# Side-chain swaps in a minibinder against a Spirochaetota transcriptional regulator

The target was a transcriptional regulator from unclassified Spirochaetota, or possibly one domain of it.

Target sequence: MKKVEAVIRPSSLQRIKTELSSLGIHGITVLEAGGYARQRGHKELYKGKEYDAELIPKLMIMLVTKDDMVGKIVEKISEVCYSGEIGDGKIFISPIEDVYRIRTKENGEQAL

Starting minibinder sequence: GINLSDEMIELIYKLRLIHRLLKRASKKEKKSLLKYMRKTLDELAKEIKKEENEEYYEFASKVFKKFAQKYIEFKNQ

The predicted pose of the binder on its target:
């Protein structure tokens, strides 16, 4: 089992939900994130230019899935989020040892 | 889900972020955050004015009124 976490633009969420639903994935967790971020690096400040810090809203989405689904999920998220510009986001993939469904006390892939 | 323009969605989530930060802001941070909030509200108003779909117009206008009220409340603290 793998955890898939993606940092995305808020505007991408509905399309991601639609694409993942087509793969049979209906449960995702969404966290609102953000903070102050510079549009350009400190090196441009060093060159005598200064960029205003800007508040940039992001969403973190999270799901746990079977290993054989990870490739398809990453492809769908990437297709939705791709623009070629800074801010398209990142996808983090990590192993999950086990999952427990609190209501049924099932564990493992049956608890997905 | 409402199928608003990408620009409106980004502005609405920016307002949510600013509001969340204002709740915990120091006196100094509050002034800067209120400037961001006012700018973001002005940008949202411009996008609402362009909206031709009545349902999206009404939804975005309700969101605008909500955050405009929050702006006034924090400014008057």
């Amino acid at each position: 089992m793998k955890k898939v976490e993606a940092v995305i633009r808020p505007s991408s969420l509905q399309r991601i939900k639609t694409e993942l639903s087509s793969l049979g994935i209906h449960g995702i967790t969404v966290l609102e994130a953000g903070g102050y971020a510079r549009q350009r690096g400190h090196k441009e400040l060093y060159k005598g230019k200064e960029y205003d810090a800007e508040l940039i809203p992001k969403l973190m989405i999270m799901l746990v899935t079977k290993d054989d689904m990870v490739g398809k999920i990453v492809e769908k998220i990437s297709e939705v989020c791709y623009s070629g510009e800074i801010g398209d986001g990142k996808i983090f993939i990590s192993p999950i040892e086990d999952v427990y469904r609190i209501r049924t006390k099932e564990n493992g892939e049956q608890a997905l | 889900g409402i199928n608003l323009s990408d620009e409106m969605i980004e502005l609405i989530y920016k307002l949510r972020l600013i509001h969340r930060l204002l709740k915990r802001a120091s006196k100094k941070e509050k002034k800067s955050l209120l400037k961001y909030m006012r700018k973001t509200l002005d940008e949202l108003a411009k996008e609402i004015k362009k909206e031709e779909n009545e349902e999206y117009y009404e939804f975005a206008s309700k969101v605008f009124k909500k955050f405009a009220q929050k702006y006034i409340e924090f400014k008057n603290q």

Every structure and binding outcome described here was predicted by computer rather than measured.

## Helix 1 and the target surface from Pro10 to Pro57

The first variant carried E10Q and K14D. In the starting design, binder Glu10 rested against target Pro10 and Ser11 and hydrogen-bonded to that serine's side chain and backbone, while binder Lys14 lay against target Pro57. Predicted affinity fell sharply, and the starting design remained the incumbent. No reliable bound arrangement emerged. Neutral glutamine may have made weaker hydrogen bonds, and aspartate both shortened position 14 and reversed its charge.

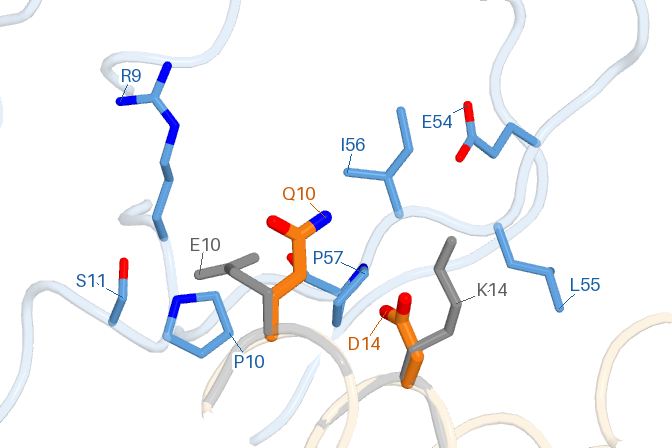
E10Q and K14D overlaid on the earlier pose near target Pro10, Ser11 and Pro57, with old side chains gray, new ones orange and target residues blue. Here and below, any dashes link polar atoms that lie close in one sampled model; a bond that most other predictions lack is treated as absent in the text.

I9L changed the binder isoleucine touching target Pro10 and Ser11, and R20M replaced an arginine salt-bridged to target Glu32. The pair brought a large predicted loss, and the binder could not be placed with confidence. Methionine cannot form a salt bridge, which was a plausible cause, although leucine's different branching may also have mattered.

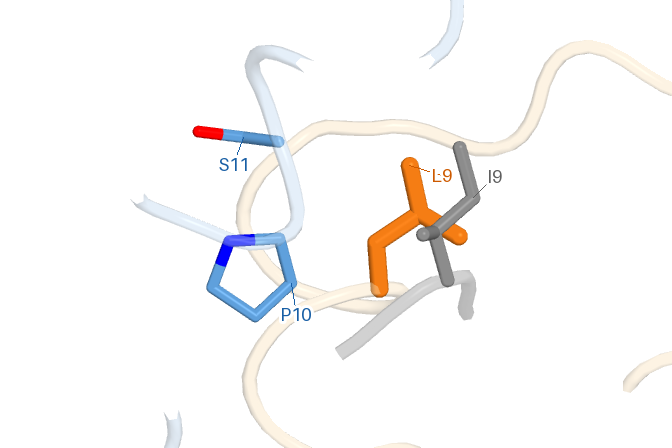
I9L beside target Pro10 and Ser11.

E10G came with Y13Q. Binder Glu10 had bonded to target Ser11, and binder Tyr13 had nestled among target Pro10, Glu32, Pro57 and Leu59. Computed binding went down steeply, leaving no trustworthy contacts to inspect. Glycine has no side chain for hydrogen bonding and tends to loosen helices, and glutamine probably covered the largely nonpolar patch less well than an aromatic ring.

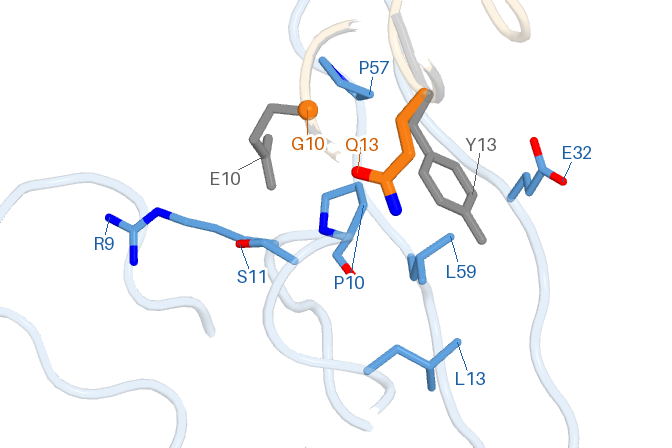
Y13Q and E10G overlaid on the earlier pose near target Pro10, Ser11, Glu32, Pro57 and Leu59.

The next variant combined E10A, R16E, L17F and L21F. The original binder residues touched, respectively, target Ser11, Glu32 (through a salt bridge), Gly34 and Leu55. It came out far behind in the prediction, with its position on the target uncertain. Glutamate at 16 would be expected to repel target Glu32, but lost hydrogen bonds or crowding by the phenylalanines could also have contributed.

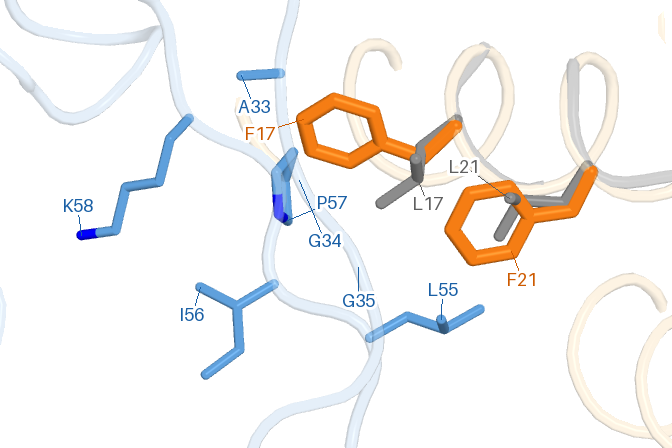
L17F and L21F overlaid on the earlier pose near target Gly34 and Leu55.

I9R and L21Y replaced binder Ile9, beside target Pro10 and Ser11, and binder Leu21, beside target Leu55. Together they were predicted to diminish binding greatly. The complex was too uncertain to interpret directly. Arginine may have brought unwelcome positive charge near target Arg15, and tyrosine may have needed more room than leucine.

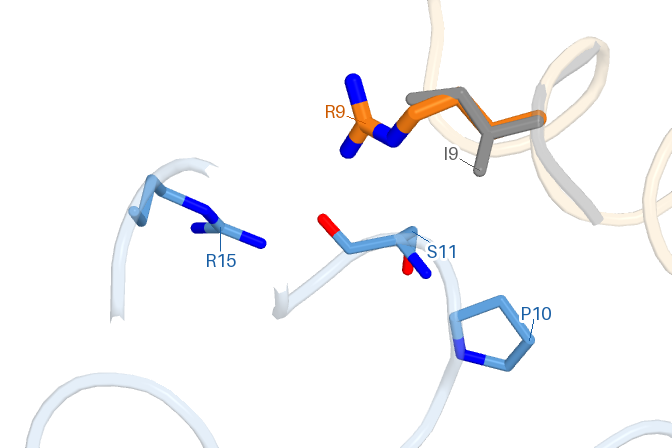
I9R overlaid on the earlier pose near target Pro10, Ser11 and Arg15.

D6Q, E10D, Y13K and R16L ran along one face of helix 1. Binder Asp6 and Arg16 had formed salt bridges with target Arg15 and Glu32, flanking the contacts of binder Glu10 and Tyr13 around target Pro10. The result was a large predicted loss with no dependable docking. Neither bridge could survive these swaps, and the shorter aspartate might not have reached target Ser11, so no single cause stood out.

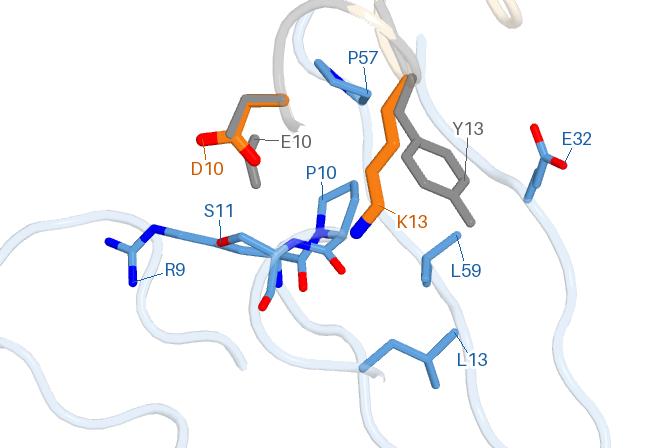
Y13K and E10D overlaid on the earlier pose near target Pro10, Ser11 and Glu32.

## Helices 1 and 2 together

Y13L, R16F, L17I and L33Q were tested together. Binder Tyr13 and Arg16 had both met target Glu32, binder Leu17 had covered target Gly34, and binder Leu33 had grazed target Leu55. Predicted affinity fell far below the incumbent's, and no convincing interface appeared. Giving up both the ring at 13 and the charge at 16 was a likely burden.

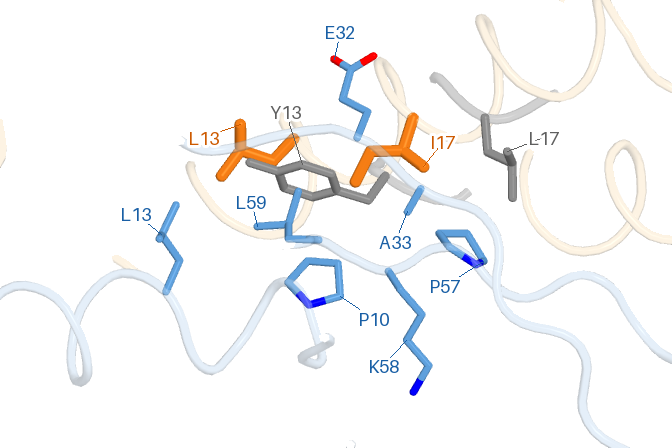
L17I and Y13L near target Pro10, Glu32, Pro57 and Leu59.

Another variant joined L17Y, R20K, L33I and Y36E. Binder Leu17, Arg20 and Leu33 had sat by target Gly34, Glu32 and Leu55, respectively. Binder Tyr36 had leaned on target Leu55 and hydrogen-bonded to the backbone of target Ala53. Computed binding went down heavily, with no settled placement. If that bond needed a donor from the binder, glutamate could not supply one, while tyrosine at 17 may have been too bulky.

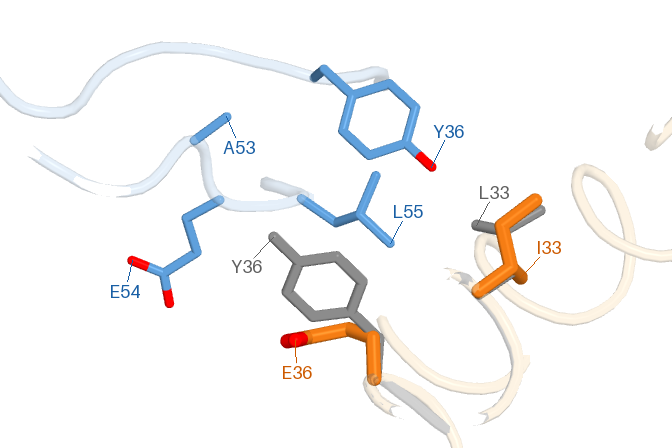
Y36E and L33I overlaid on the earlier pose near target Ala53, Glu54 and Leu55.

L17S and Y36L altered the binder leucine over target Gly34 and the binder tyrosine bonded to target Ala53. This pair came out well behind in the prediction, and its binding geometry stayed unresolved. A glycine in a strand leaves space for a partner's side chain, which serine was probably too small to fill. Leucine at 36 also lacked a hydrogen-bonding tip.

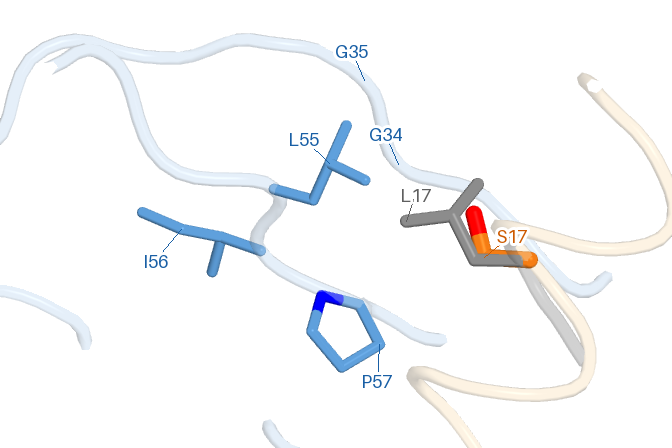
L17S overlaid on the earlier pose near target Gly34, Leu55 and Pro57.

I9V, L17Q, L33V and Y36Q changed binder residues that had contacted target Pro10, Gly34, Leu55 (only faintly) and Ala53, in that order. A large predicted loss followed, without a credible complex. Two side chains shrank and two became polar amides, so reduced nonpolar packing was a reasonable guess.

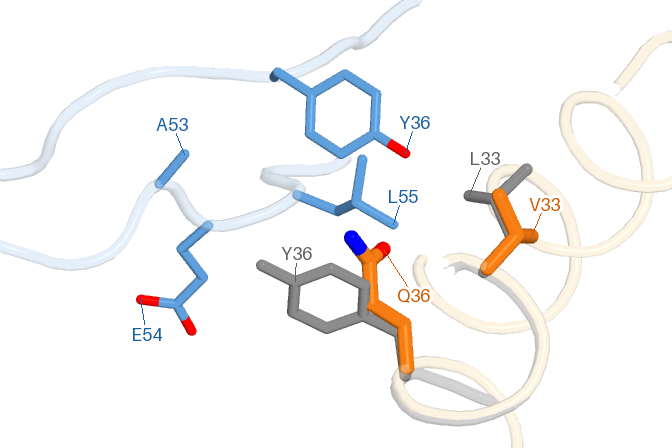
Y36Q and L33V overlaid on the earlier pose near target Ala53 and Leu55.

I9S, E10Q, R16K and L33V came next. Binder Ile9 and Glu10 had shared target Pro10 and Ser11, binder Arg16 had paired with target Glu32, and binder Leu33 had brushed target Leu55. The set was predicted to diminish binding severely and gave no reliable contacts. Since lysine preserved the charge at 16, a weakened hold around target Ser11 seemed plausible, though it was not tested separately.

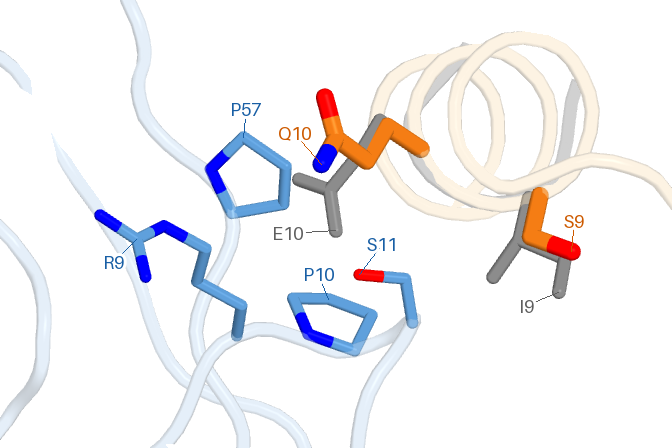
E10Q and I9S overlaid on the earlier pose near target Pro10 and Ser11.

## Helix 2 and the target strand at Ala53 and Leu55

S32F was paired with Y36K. Binder Ser32 had made no lasting contact, whereas binder Tyr36 had engaged target Ala53 and Leu55. Predicted affinity rose, and this variant became the incumbent, carrying both swaps forward.

The new Phe32 settled against target Leu55, and binder Leu17 gained contact with the same residue. Binder Lys36 kept both the hydrogen bond to the backbone of target Ala53 and the contact with target Leu55. Like tyrosine, lysine offers a hydrocarbon stretch ending in a hydrogen-bond donor. Fuller burial of target Leu55 probably helped, although neither swap was tested alone.

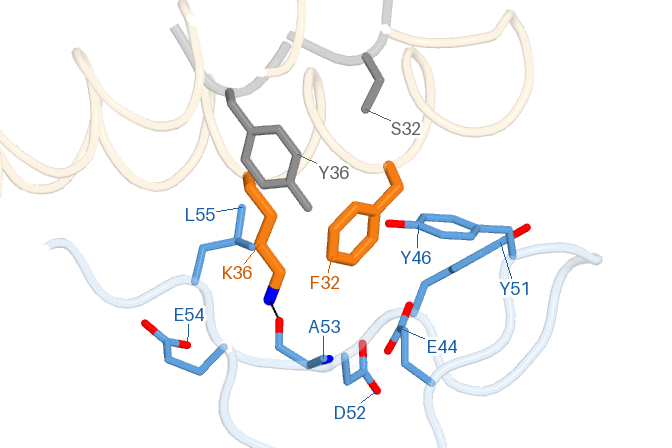
Y36K and S32F near target Tyr51, Ala53 and Leu55.

On that background, L17A, F32I, L33G and K36F changed binder residues around target Leu55. Binder Leu17 had also touched target Gly34 and Pro57, and binder Lys36 had bonded to target Ala53. Computed binding went down sharply. Binder Ala17 reached only target Leu55, while Ile32 and Gly33 made no persistent contact. Binder Phe36 lay against target Asp52 and Ala53, without the hydrogen bond or the Leu55 contact. The likely cost was thinner packing along with the missing bond.

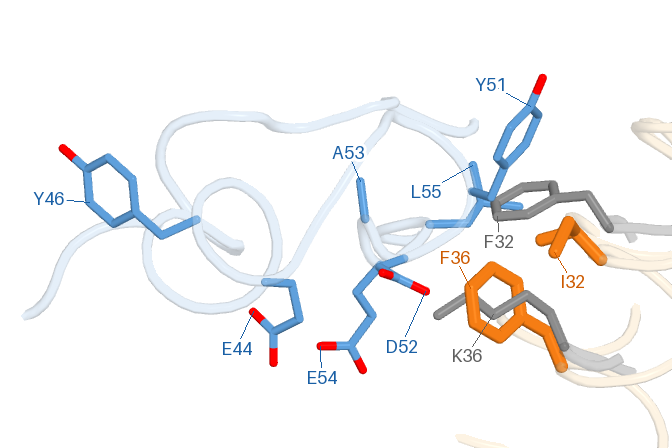
K36F and F32I near target Asp52, Ala53 and Leu55.

## The middle of the interface, around target Glu32 and Pro57

E10L, Y13G, R20Q and L33E replaced the binder's hydrogen-bond partner for target Ser11, its ring against target Pro57, an arginine paired with target Glu32, and a leucine skimming target Leu55. The variant came out far behind in the prediction and found no clear seat on the target. Removing polar and nonpolar contacts at once probably left helix 1 little to hold on with.

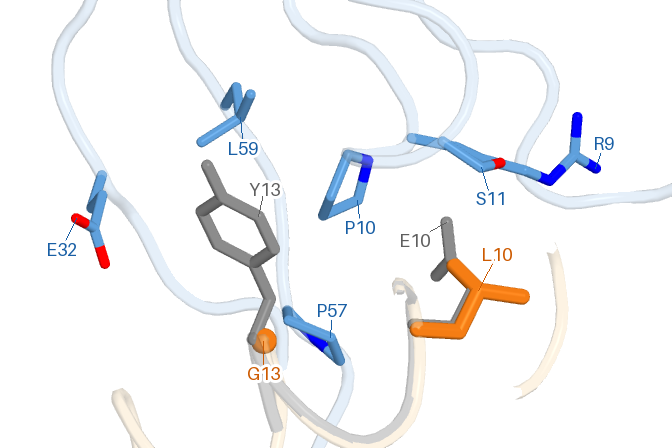
E10L and Y13G overlaid on the earlier pose near target Pro10, Ser11, Glu32 and Pro57.

K14P accompanied F32L. In the incumbent, binder Lys14 formed a salt bridge with target Glu54 and lay along target Leu55 and Pro57, while binder Phe32 covered target Leu55. Predicted affinity fell steeply, and the modelled arrangement was unreliable. Proline lacks the backbone NH that a helix needs and may have distorted helix 1, so the variant said little about leucine at 32.

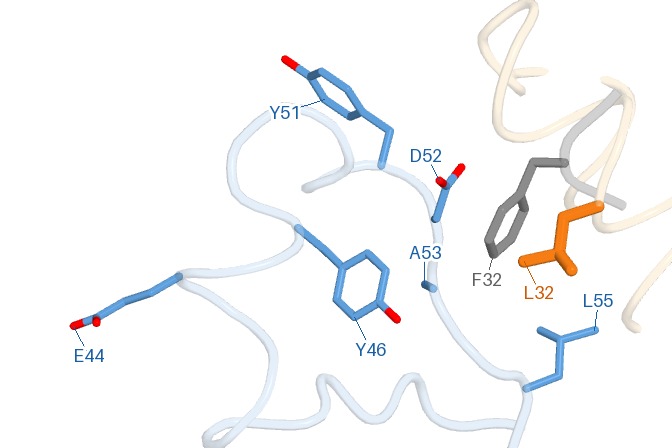
F32L near target Tyr51, Ala53 and Leu55.

R16Q and R20T exchanged the binder arginines that converged on target Glu32 from successive helical turns. The predicted loss was large, and no well-defined complex remained. Both replacements were polar but shorter and uncharged, which suggested that this site favored long, positive side chains. Their individual contributions could not be separated.

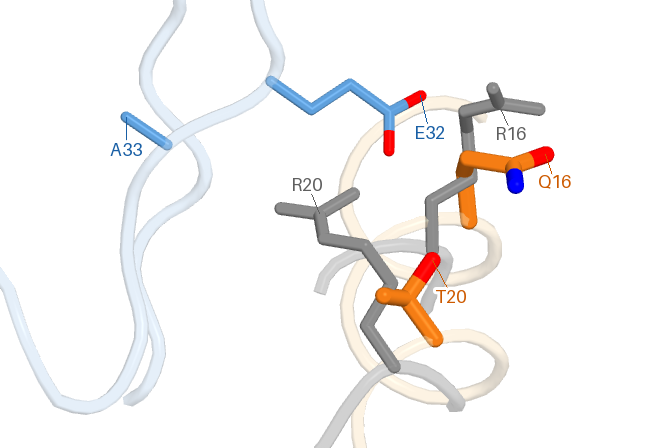
R20T and R16Q beside target Glu32 and Ala33.

## The rim of the interface and the scaffold behind it

G1S and K35R involved binder Gly1, which had no stable target contact, and binder Lys35, which just reached target Asp52. Computed binding was essentially unchanged, so the incumbent stayed. Neither new residue engaged the target steadily. The salt bridge from binder Lys14 to target Glu54 disappeared, hinting that it contributed little.

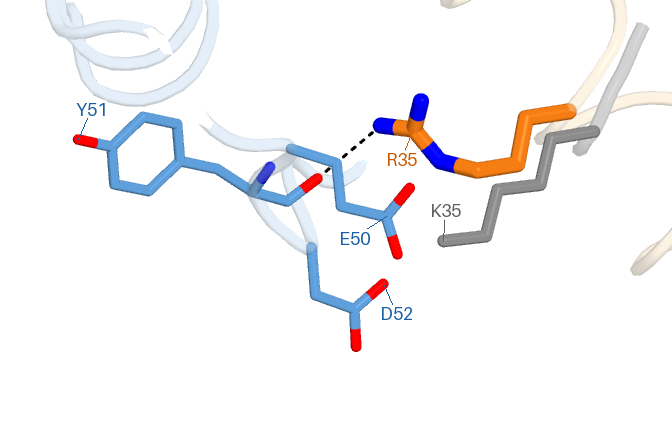
K35R near target Glu50, Tyr51 and Asp52.

G1S was then combined with I2L, in the binder's N-terminal loop, where neither original residue held on to the target. The variant came out about level in the prediction and was not kept. Binder Ser1 only grazed target Gln14 and binder Leu2 stayed free, consistent with a loop that mattered little to the interface.

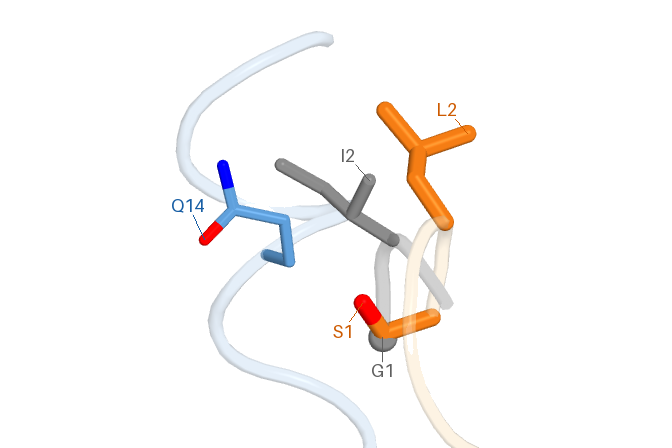
G1S and I2L near target Gln14.

R24K in helix 1 came with Y56V, Y57K and F64R in helix 3. None of the original binder residues had a sustained contact with the target. The swaps were predicted to boost binding, and the variant became the incumbent. The new residues made no steady contacts either, so the contacts did not explain the gain. An indirect effect on the helical bundle was possible.

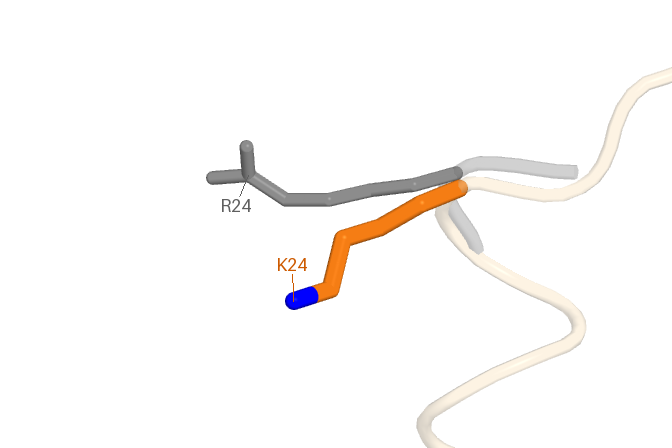
R24K, with no target residue close enough to be drawn.

## The interface as a whole

The best design came out ahead of the start in the prediction and had a confidently modelled interface. It carried R24K, S32F, Y36K, Y56V, Y57K and F64R.

Final sequence: GINLSDEMIELIYKLRLIHRLLKKASKKEKKFLLKKMRKTLDELAKEIKKEENEEVKEFASKVRKKFAQKYIEFKNQ

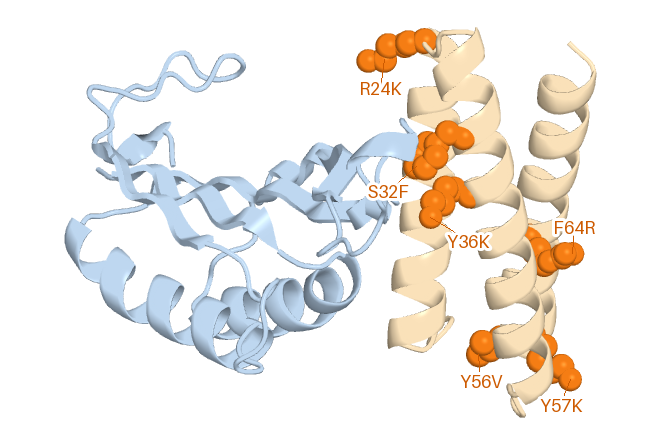
The final complex, with the target pale blue, the binder pale orange and side chains that differ from the start as orange spheres.

Because every variant contained several swaps, the preferences at single positions remained inferences. On helix 1, the predictions favored keeping complementary polar groups: binder Asp6 opposite target Arg15, binder Glu10 hydrogen-bonded to target Ser11, and binder Arg16 and Arg20 around target Glu32. Between these, they favored nonpolar packing, with binder Ile9 on target Pro10, the ring of binder Tyr13 among target Pro10, Pro57 and Leu59, and a medium-sized leucine at 17 over target Gly34.

Around target Leu55, the favored design supplied a hydrocarbon collar made of binder Lys14, Leu17, Ile18, Phe32 and Lys36. An aromatic ring appeared to suit position 32, and a long hydrogen-bond donor that could reach the backbone of target Ala53 appeared to suit position 36.

The predictions disfavored combinations that neutralized or reversed the helix 1 interface charges, shrank the packing side chains, put a ring at 17, or placed glycine or proline in the contacting helices. Swaps at the N-terminus made little computed difference, whereas the scaffold away from the target offered room for a predicted gain.